The target is an intein from Kordia, possibly just one domain of it.

Target sequence: MKKIYLILIFAFSILFSNAQQKKEIVFLFEDGKDALIENTNEYIYAINREHHFRYRKKDDKKTIVNYASIKNNIFTYETFLKLNKGKKFPDFFSEYTFLIYQKKNESSGFLIEVEKIWLVEEKIID

Starting nanobody, numbered sequentially along the chain: EVQLVESGGGLVQAGGSLRLSCVASGIDLSDSLVAWYRQPPGNERDWVATIFRSFGSNADSVKGRFTVSRDNAKNTLYLQMNSLEPEDTATYYCWDDQSTIWGQGTLVTVSS

Predicted starting complex, target first:
């Protein structure tokens, strides 16, 4: 029993270290600057009221986190584009996982995994 | 005043390696988006690699061969160039998004 437990922990650690994980990009949601559209089964986050991200409520990919744990992953949308300048737009978006941080108090908030969606207006720009 | 000073260029045989450095003064690179560009002789300046905090991005033409890194204690940006090809011959520049300043460049020549 103890050997099996140690083997499972070791295998579990090896599996996580071998799993290819997309880099995580966090956008801060600020009411006013950004917009939220709530539909029956989803939220649409509009960063800078221009760049749309979808959270499907059924996905249950929302957690409470401390701001300190995600502060180094925080991007503005503009800085994210600059990081990928010279790469083929919009293909480079598939290299990343996107998250929205919604502040709830001074030190914590919801971290919400979202997917980029493309409206007609966004495809015309850049 | 902000200054960026590139160094580490030189003549190298194809298949060789070089490490370029970009030392910054007047700006803290640790919280800046910084990039390497190169200008081949007679051509426009091309993007090579960018770094912001722990995030990096490379041009497809150098993917797997070039690595960008930063030493925050030395306020220095690095470009490790491996498996060099004659097509990599260019003047290499570092660039900083905060100041929009370019360095003076360092010449890399890759001979066949």
């Amino acid at each position: 029993m103890k050997k099996i437990y140690l083997i499972l922990i070791f295998a579990f650690s090896i599996l996580f270290s071998n799993a290819q994980q997309k880099k995580e990009i966090v956008f801060l949601f600020e009411d006013g600057k950004d917009a939220l559209i709530e539909n029956t089964n989803e939220y649409i986050y509009a960063i800078n009221r221009e760049h749309h991200f979808r959270y499907r409520k059924k996905d249950d990919k929302k957690t409470i986190v401390n701001y300190a744990s995600i502060k180094n992953n925080i991007f503005t949308y503009e800085t994210f584009l600059k990081l990928n300048k010279g790469k083929k737009f919009p293909d480079f978006f598939s290299e990343y996982t996107f998250l929205i941080y919604q502040k709830k108090n001074e030190s914590s908030g919801f971290l919400i995994e979202v997917e980029k969606i493309w409206l007609v207006e966004e495809k015309i720009i850049d | 005043e902000v200054q960026l000073v590139e160094s580490g260029g030189g003549l190298v045989q194809a298949g060789g390696s070089l490490r370029l450095s970009c030392v910054a003064s007047g700006i803290d690179l640790s919280d800046s988006l910084v990039a390497w560009y190169r200008q081949p002789p007679g051509n426009e300046r091309d993007w090579v690699a960018t770094i912001f905090r722990s995030f990096g991005s490379n041009a497809d033409s150098v993917k797997g061969r070039f690595t960008v890194s930063r030493d925050n204690a030395k306020n220095t940006l690095y470009l490790q160039m491996n498996s060099l090809e004659p097509e990599d011959t260019a003047t290499y520049y570092c660039w900083d998004d905060q100041s929009t300043i370019w360095g003076q460049g360092t010449l890399v020549t890759v001979s066949s």

All structures and binding outcomes here were computed, not measured.

The first step combined Phe52Leu and Phe55Gly in the binder's CDR2 loop. Phe52 lay against the target's Phe75 and Thr79, while Phe55 spanned target residues Lys23, Glu24, Ile25, Asn73, Phe75 and Leu83. The starting design was predicted to remain by far the better binder. The variant had no reliable pose, perhaps because losing both rings removed too much nonpolar surface.

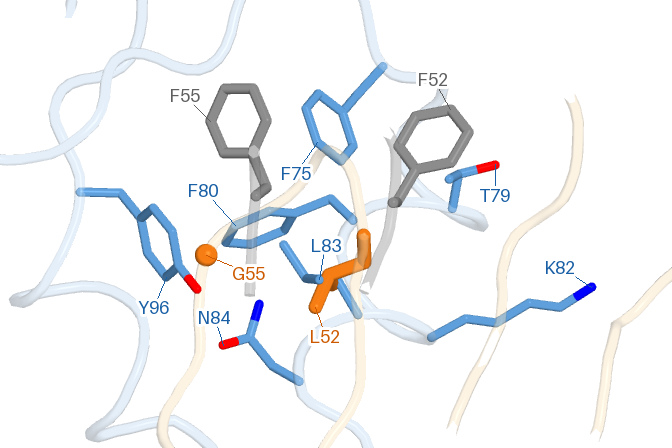
Phe52Leu and Phe55Gly overlaid on the starting pose near target Phe75 and Leu83, with old side chains gray, new ones orange and target residues blue. Throughout, dashed lines are the polar contacts of just the one model drawn; a bond that most other predictions lack is treated as absent in the text.

Next came Leu33Ser, at a CDR1 residue resting on the target's Lys82, together with Phe55Ile. With both introduced, the nanobody became a much weaker binder in the model and could not be placed with confidence. Serine may offer too little cover for the lysine's hydrocarbon stem, though neither mutation was isolated here.

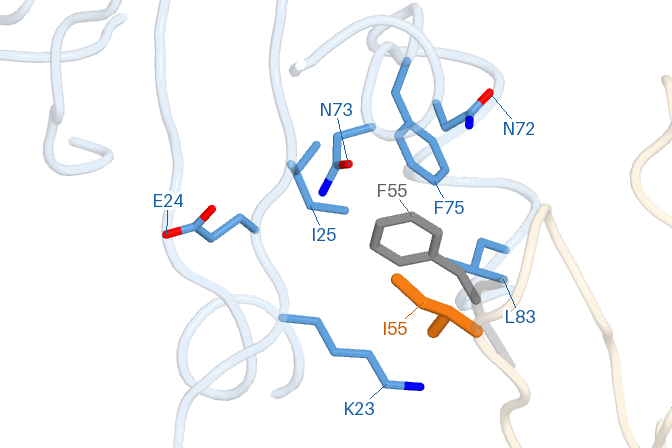
Phe55Ile overlaid on the starting pose near target Lys23, Ile25 and Phe75.

Leu33Thr and Phe55Tyr revisited those positions, joined by Ser54Arg, where serine only grazed the target's Lys23. Judged against the starting design, the predicted hold was far looser. No dependable pose emerged, but an arginine beside that lysine is one possible liability.

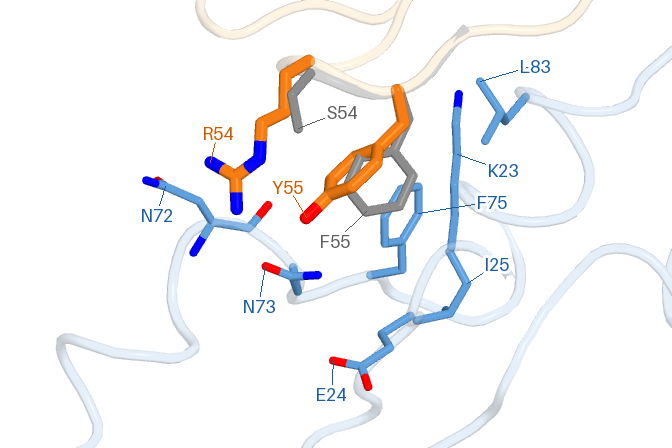
Phe55Tyr and Ser54Arg overlaid on the starting pose near target Lys23 and Asn73.

Arg53Tyr replaced a CDR2 arginine that hydrogen-bonded to the target backbone at Lys71 and Ile74 and leaned on Asn72. The variant performed far worse in the prediction, with no trustworthy pose. A rigid tyrosine probably cannot mimic arginine's flexible reach and multiple hydrogen-bond donors.

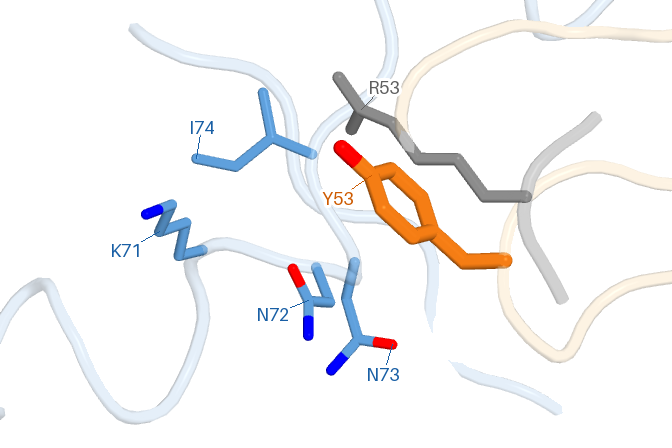
Arg53Tyr beside target Lys71, Asn72 and Ile74.

The following step paired Phe52Tyr, at the ring touching the target's Phe75 and Thr79, with Ser54Gln, at the serine near its Lys23. The predicted consequence for binding was a gain, and this became the current lead. Tyr52 kept the ring's contacts, while Gln54 lay against the target's Asn72 and hydrogen-bonded to that residue's backbone and to Asn73. The longer polar side chain plausibly helped, although the credit cannot be divided.

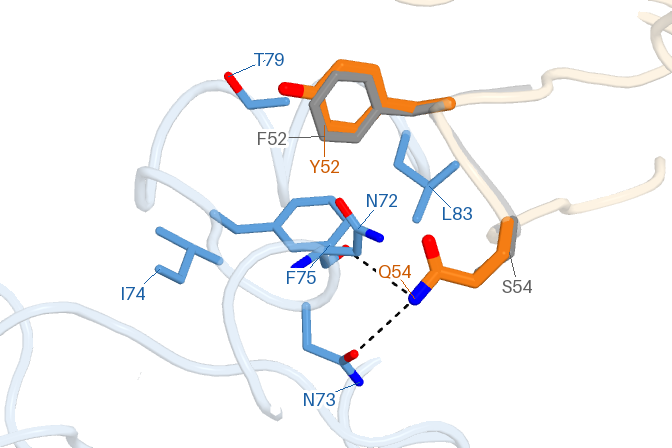
Phe52Tyr and Ser54Gln with target Asn72, Asn73, Phe75 and Thr79.

Val34Leu in CDR1 and Ser99Asn in CDR3 changed residues with no lasting target contact, and Asn58Asp changed a CDR2 residue that brushed the target's Lys87. The current lead was predicted to be outperformed, so all three were carried forward. Their contacts stayed the same and do not explain the gain, though a negative charge near Lys87 could help.

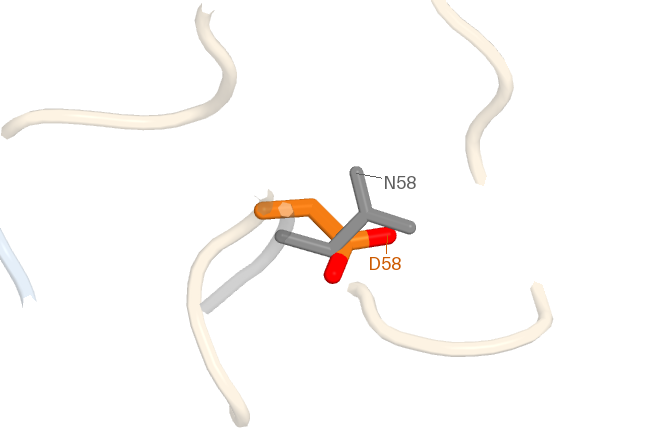
Asn58Asp, with no target residue close enough to draw.

Gln54Leu removed the amide that bonded to the target's Asn73. The nanobody became a weaker binder in the model, and the mutation was dropped. Leu54 made a backbone hydrogen bond to the target's Lys23, but its side chain could not bond to Asn73, suggesting that this spot favors a polar partner.

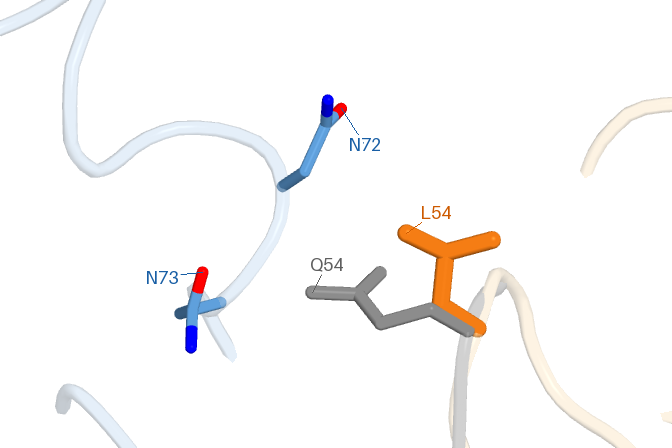
Gln54Leu beside target Asn72 and Asn73.

Tyr52Asn and Phe55Met replaced both rings over the target's Phe75, while Gly56Lys changed a residue skimming its Lys23 and Leu83. Relative to the current lead, the computed hold was far looser. The binder adopted a different pose, with Asn52 bonded to the backbone of target Lys62, Met55 on target Thr63 and Lys56 making no persistent contact. The altered loop apparently no longer suited the original patch.

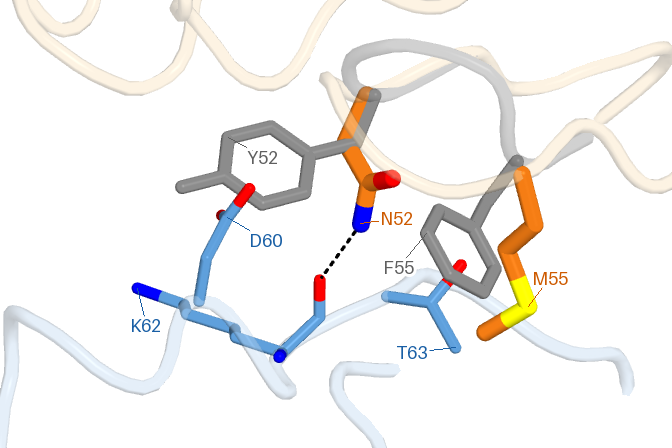
Phe55Met and Tyr52Asn near target Lys62 and Thr63, with the old binder overlaid on the new pose.

Thr50Val altered a CDR2 residue resting on the target's Leu83, and Asp97Gln altered the CDR3 residue salt-bridged to its Lys82. The pair was predicted to perform far worse than the current lead, and no convincing pose was found. Valine keeps threonine's shape, so the lost charge is the likelier suspect.

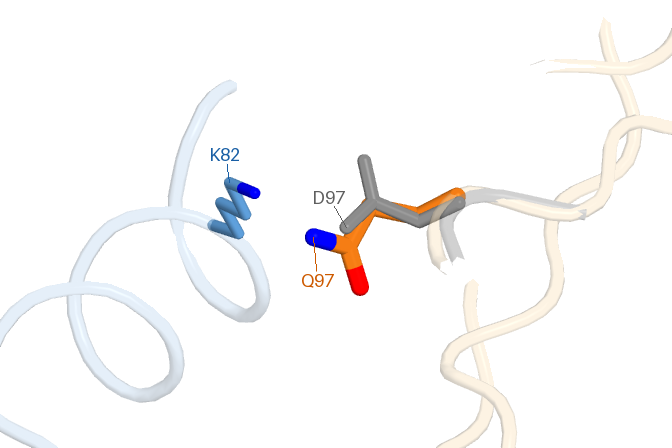
Asp97Gln overlaid on the lead's pose beside target Lys82.

Phe55Ile then returned alone, replacing the ring that stretched from the target's Lys23 to its Leu83. The modelled result was a gain in binding, making this the current lead. Ile55 touched just Lys23 and Phe75 on the target, but the binder's Ser57 settled against target Leu83 and its Asp58 made a backbone hydrogen bond to target Lys87. A more compact side chain may have let the loop seat better. The earlier loss with this mutation therefore points to Leu33Ser, or to the different surrounding sequence.

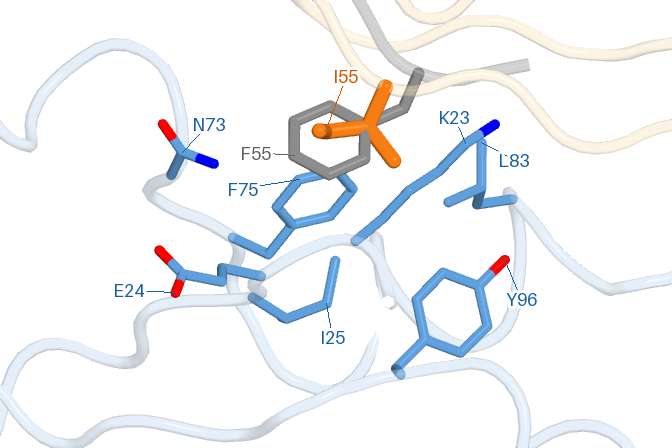
Phe55Ile with target Lys23, Phe75 and Leu83.

Thr50Trp, Ile55Ala and Asp58Thr changed the residues meeting the target's Leu83, its Lys23 and Phe75, and its Lys87, respectively. The current lead was predicted to stay much the better binder. With no credible pose to inspect, crowding by tryptophan and a gap left by alanine are only possibilities.

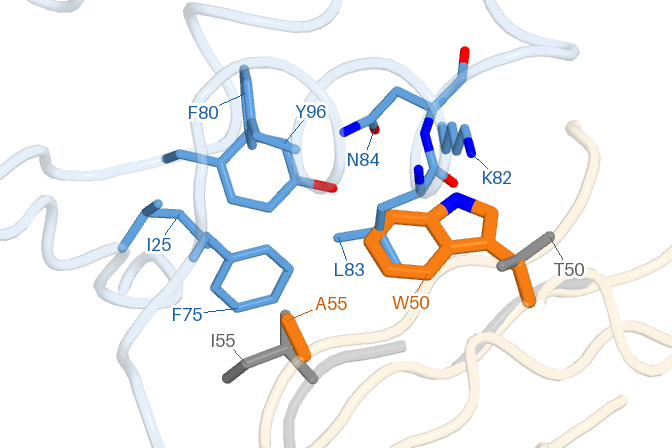
Ile55Ala and Thr50Trp overlaid on the lead's pose near target Phe75 and Leu83.

Gly56Thr added a side chain to a residue whose backbone hydrogen-bonded to the target's Lys23. The nanobody became neither tighter nor weaker in the prediction, so glycine stayed. Thr56 kept that bond and added another to the same lysine, perhaps merely replacing a bond to water.

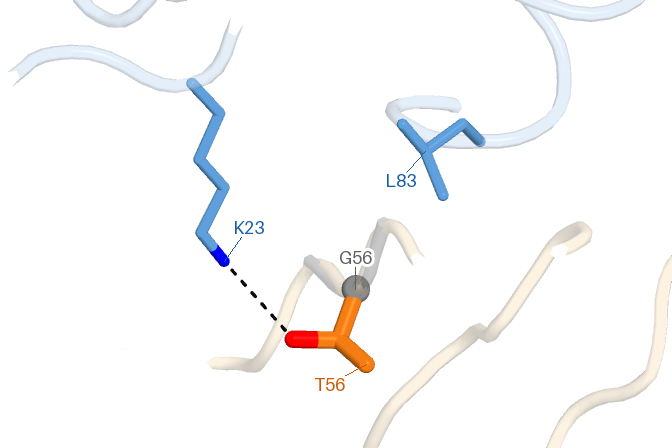
Gly56Thr beside target Lys23 and Leu83.

Tyr52Lys replaced the ring on the target's Phe75 and Thr79, Ser57Thr the serine bonded to its Leu83 backbone, and Asp58Glu the residue bonded to its Lys87. The predicted hold was far looser than the current lead's. Glu58 kept its backbone bond, but Lys52 no longer reached Thr79, Thr57 touched Leu83 without the hydrogen bond, and the binder's Arg53 lost its bond to target Lys71. These losses probably added up.

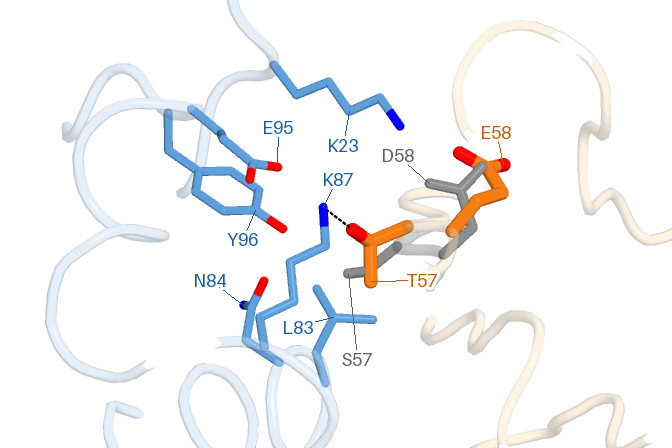
Ser57Thr and Asp58Glu near target Leu83 and Lys87.

Gln54Thr, Asp58Asn and Asp97Thr altered the partners of the target's Asn72 and Asn73, its Lys87, and its Lys82, respectively. The variant performed far worse in the model. The pose shifted, Thr54 and Asn58 hardly reached the target, and Thr97 had no stable contact. Shortening the glutamine and removing two negative charges near lysines could each have contributed.

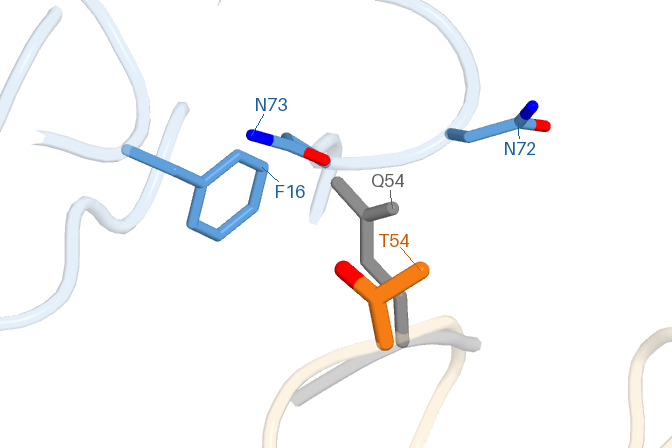
Gln54Thr near target Asn72 and Asn73.

Ser30Lys and Asp31Gly changed CDR1 residues with no regular target contact, while Ile55Val trimmed the side chain on the target's Lys23 and Phe75. The predicted effect was a large loss of binding, and the pose was uncertain. Poorer packing, an altered loop shape or extra positive charge near a lysine-rich surface might be responsible.

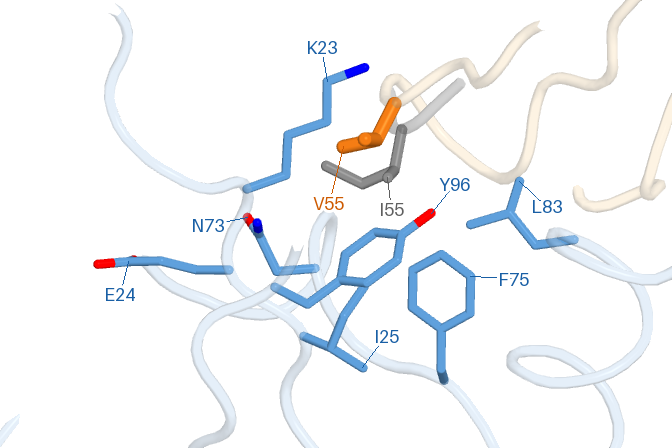
Ile55Val overlaid on the lead's pose near target Lys23 and Phe75.

Ile55Val appeared again with Ile51Tyr, at a residue just touching the target's Leu83, and Asp97Glu, at the salt bridge to its Lys82. The current lead was expected to remain far the better binder. No reliable pose was available, and although glutamate preserved the charge, its extra length or either accompanying mutation could have spoiled the fit.

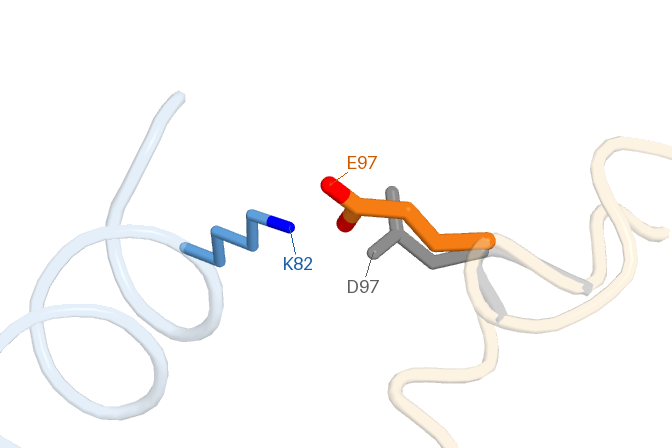
Asp97Glu overlaid on the lead's pose beside target Lys82.

Ser57Gly removed a side chain that nestled against the target's Leu83 and hydrogen-bonded to its backbone. The nanobody became a much weaker binder in the prediction. Gly57 only grazed target Leu83, Lys87 and Tyr96. The binder's Asp58 also lost its bond to Lys87, and moving the binder's Lys63 away from that like charge did not compensate. Serine seems to anchor this stretch of the loop.

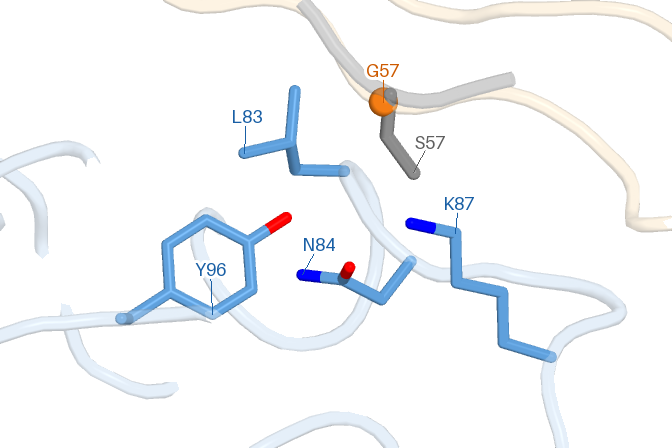
Ser57Gly with target Leu83, Lys87 and Tyr96.

The best design overall carried Val34Leu, Phe52Tyr, Ser54Gln, Phe55Ile, Asn58Asp and Ser99Asn. It had a confidently modelled interface and was predicted to bind far better than the starting nanobody.

Final sequence: EVQLVESGGGLVQAGGSLRLSCVASGIDLSDSLLAWYRQPPGNERDWVATIYRQIGSDADSVKGRFTVSRDNAKNTLYLQMNSLEPEDTATYYCWDDQNTIWGQGTLVTVSS

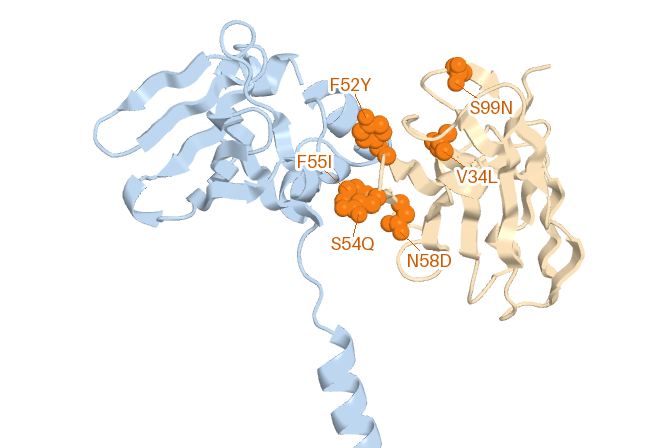
The whole final complex, with the target pale blue, the binder pale orange and side chains that differ from the start as orange spheres.

Against this target, the predictions favor an interface carried mainly by CDR2. Single mutations give the clearest support for Arg53 and Ser57 bonding to the target backbone, Gln54 reaching the target's Asn73, and a compact, nonpolar Ile55 on its Lys23 and Phe75. Position 56 accepts glycine or threonine.

Combined mutations suggest, less firmly, keeping an aromatic ring at 52 over the target's Phe75 and Thr79, a small Thr50 on its Leu83, Leu33 and Asp97 at its Lys82, and Asp58 near its Lys87. Framework Trp47 also lies against the target's Gly86 and Lys87, but was never varied. The predictions argue against giving up the CDR2 side-chain hydrogen bonds, and more tentatively against shrinking position 55 below isoleucine, removing the acidic residues or adding positive charge near the target's lysines.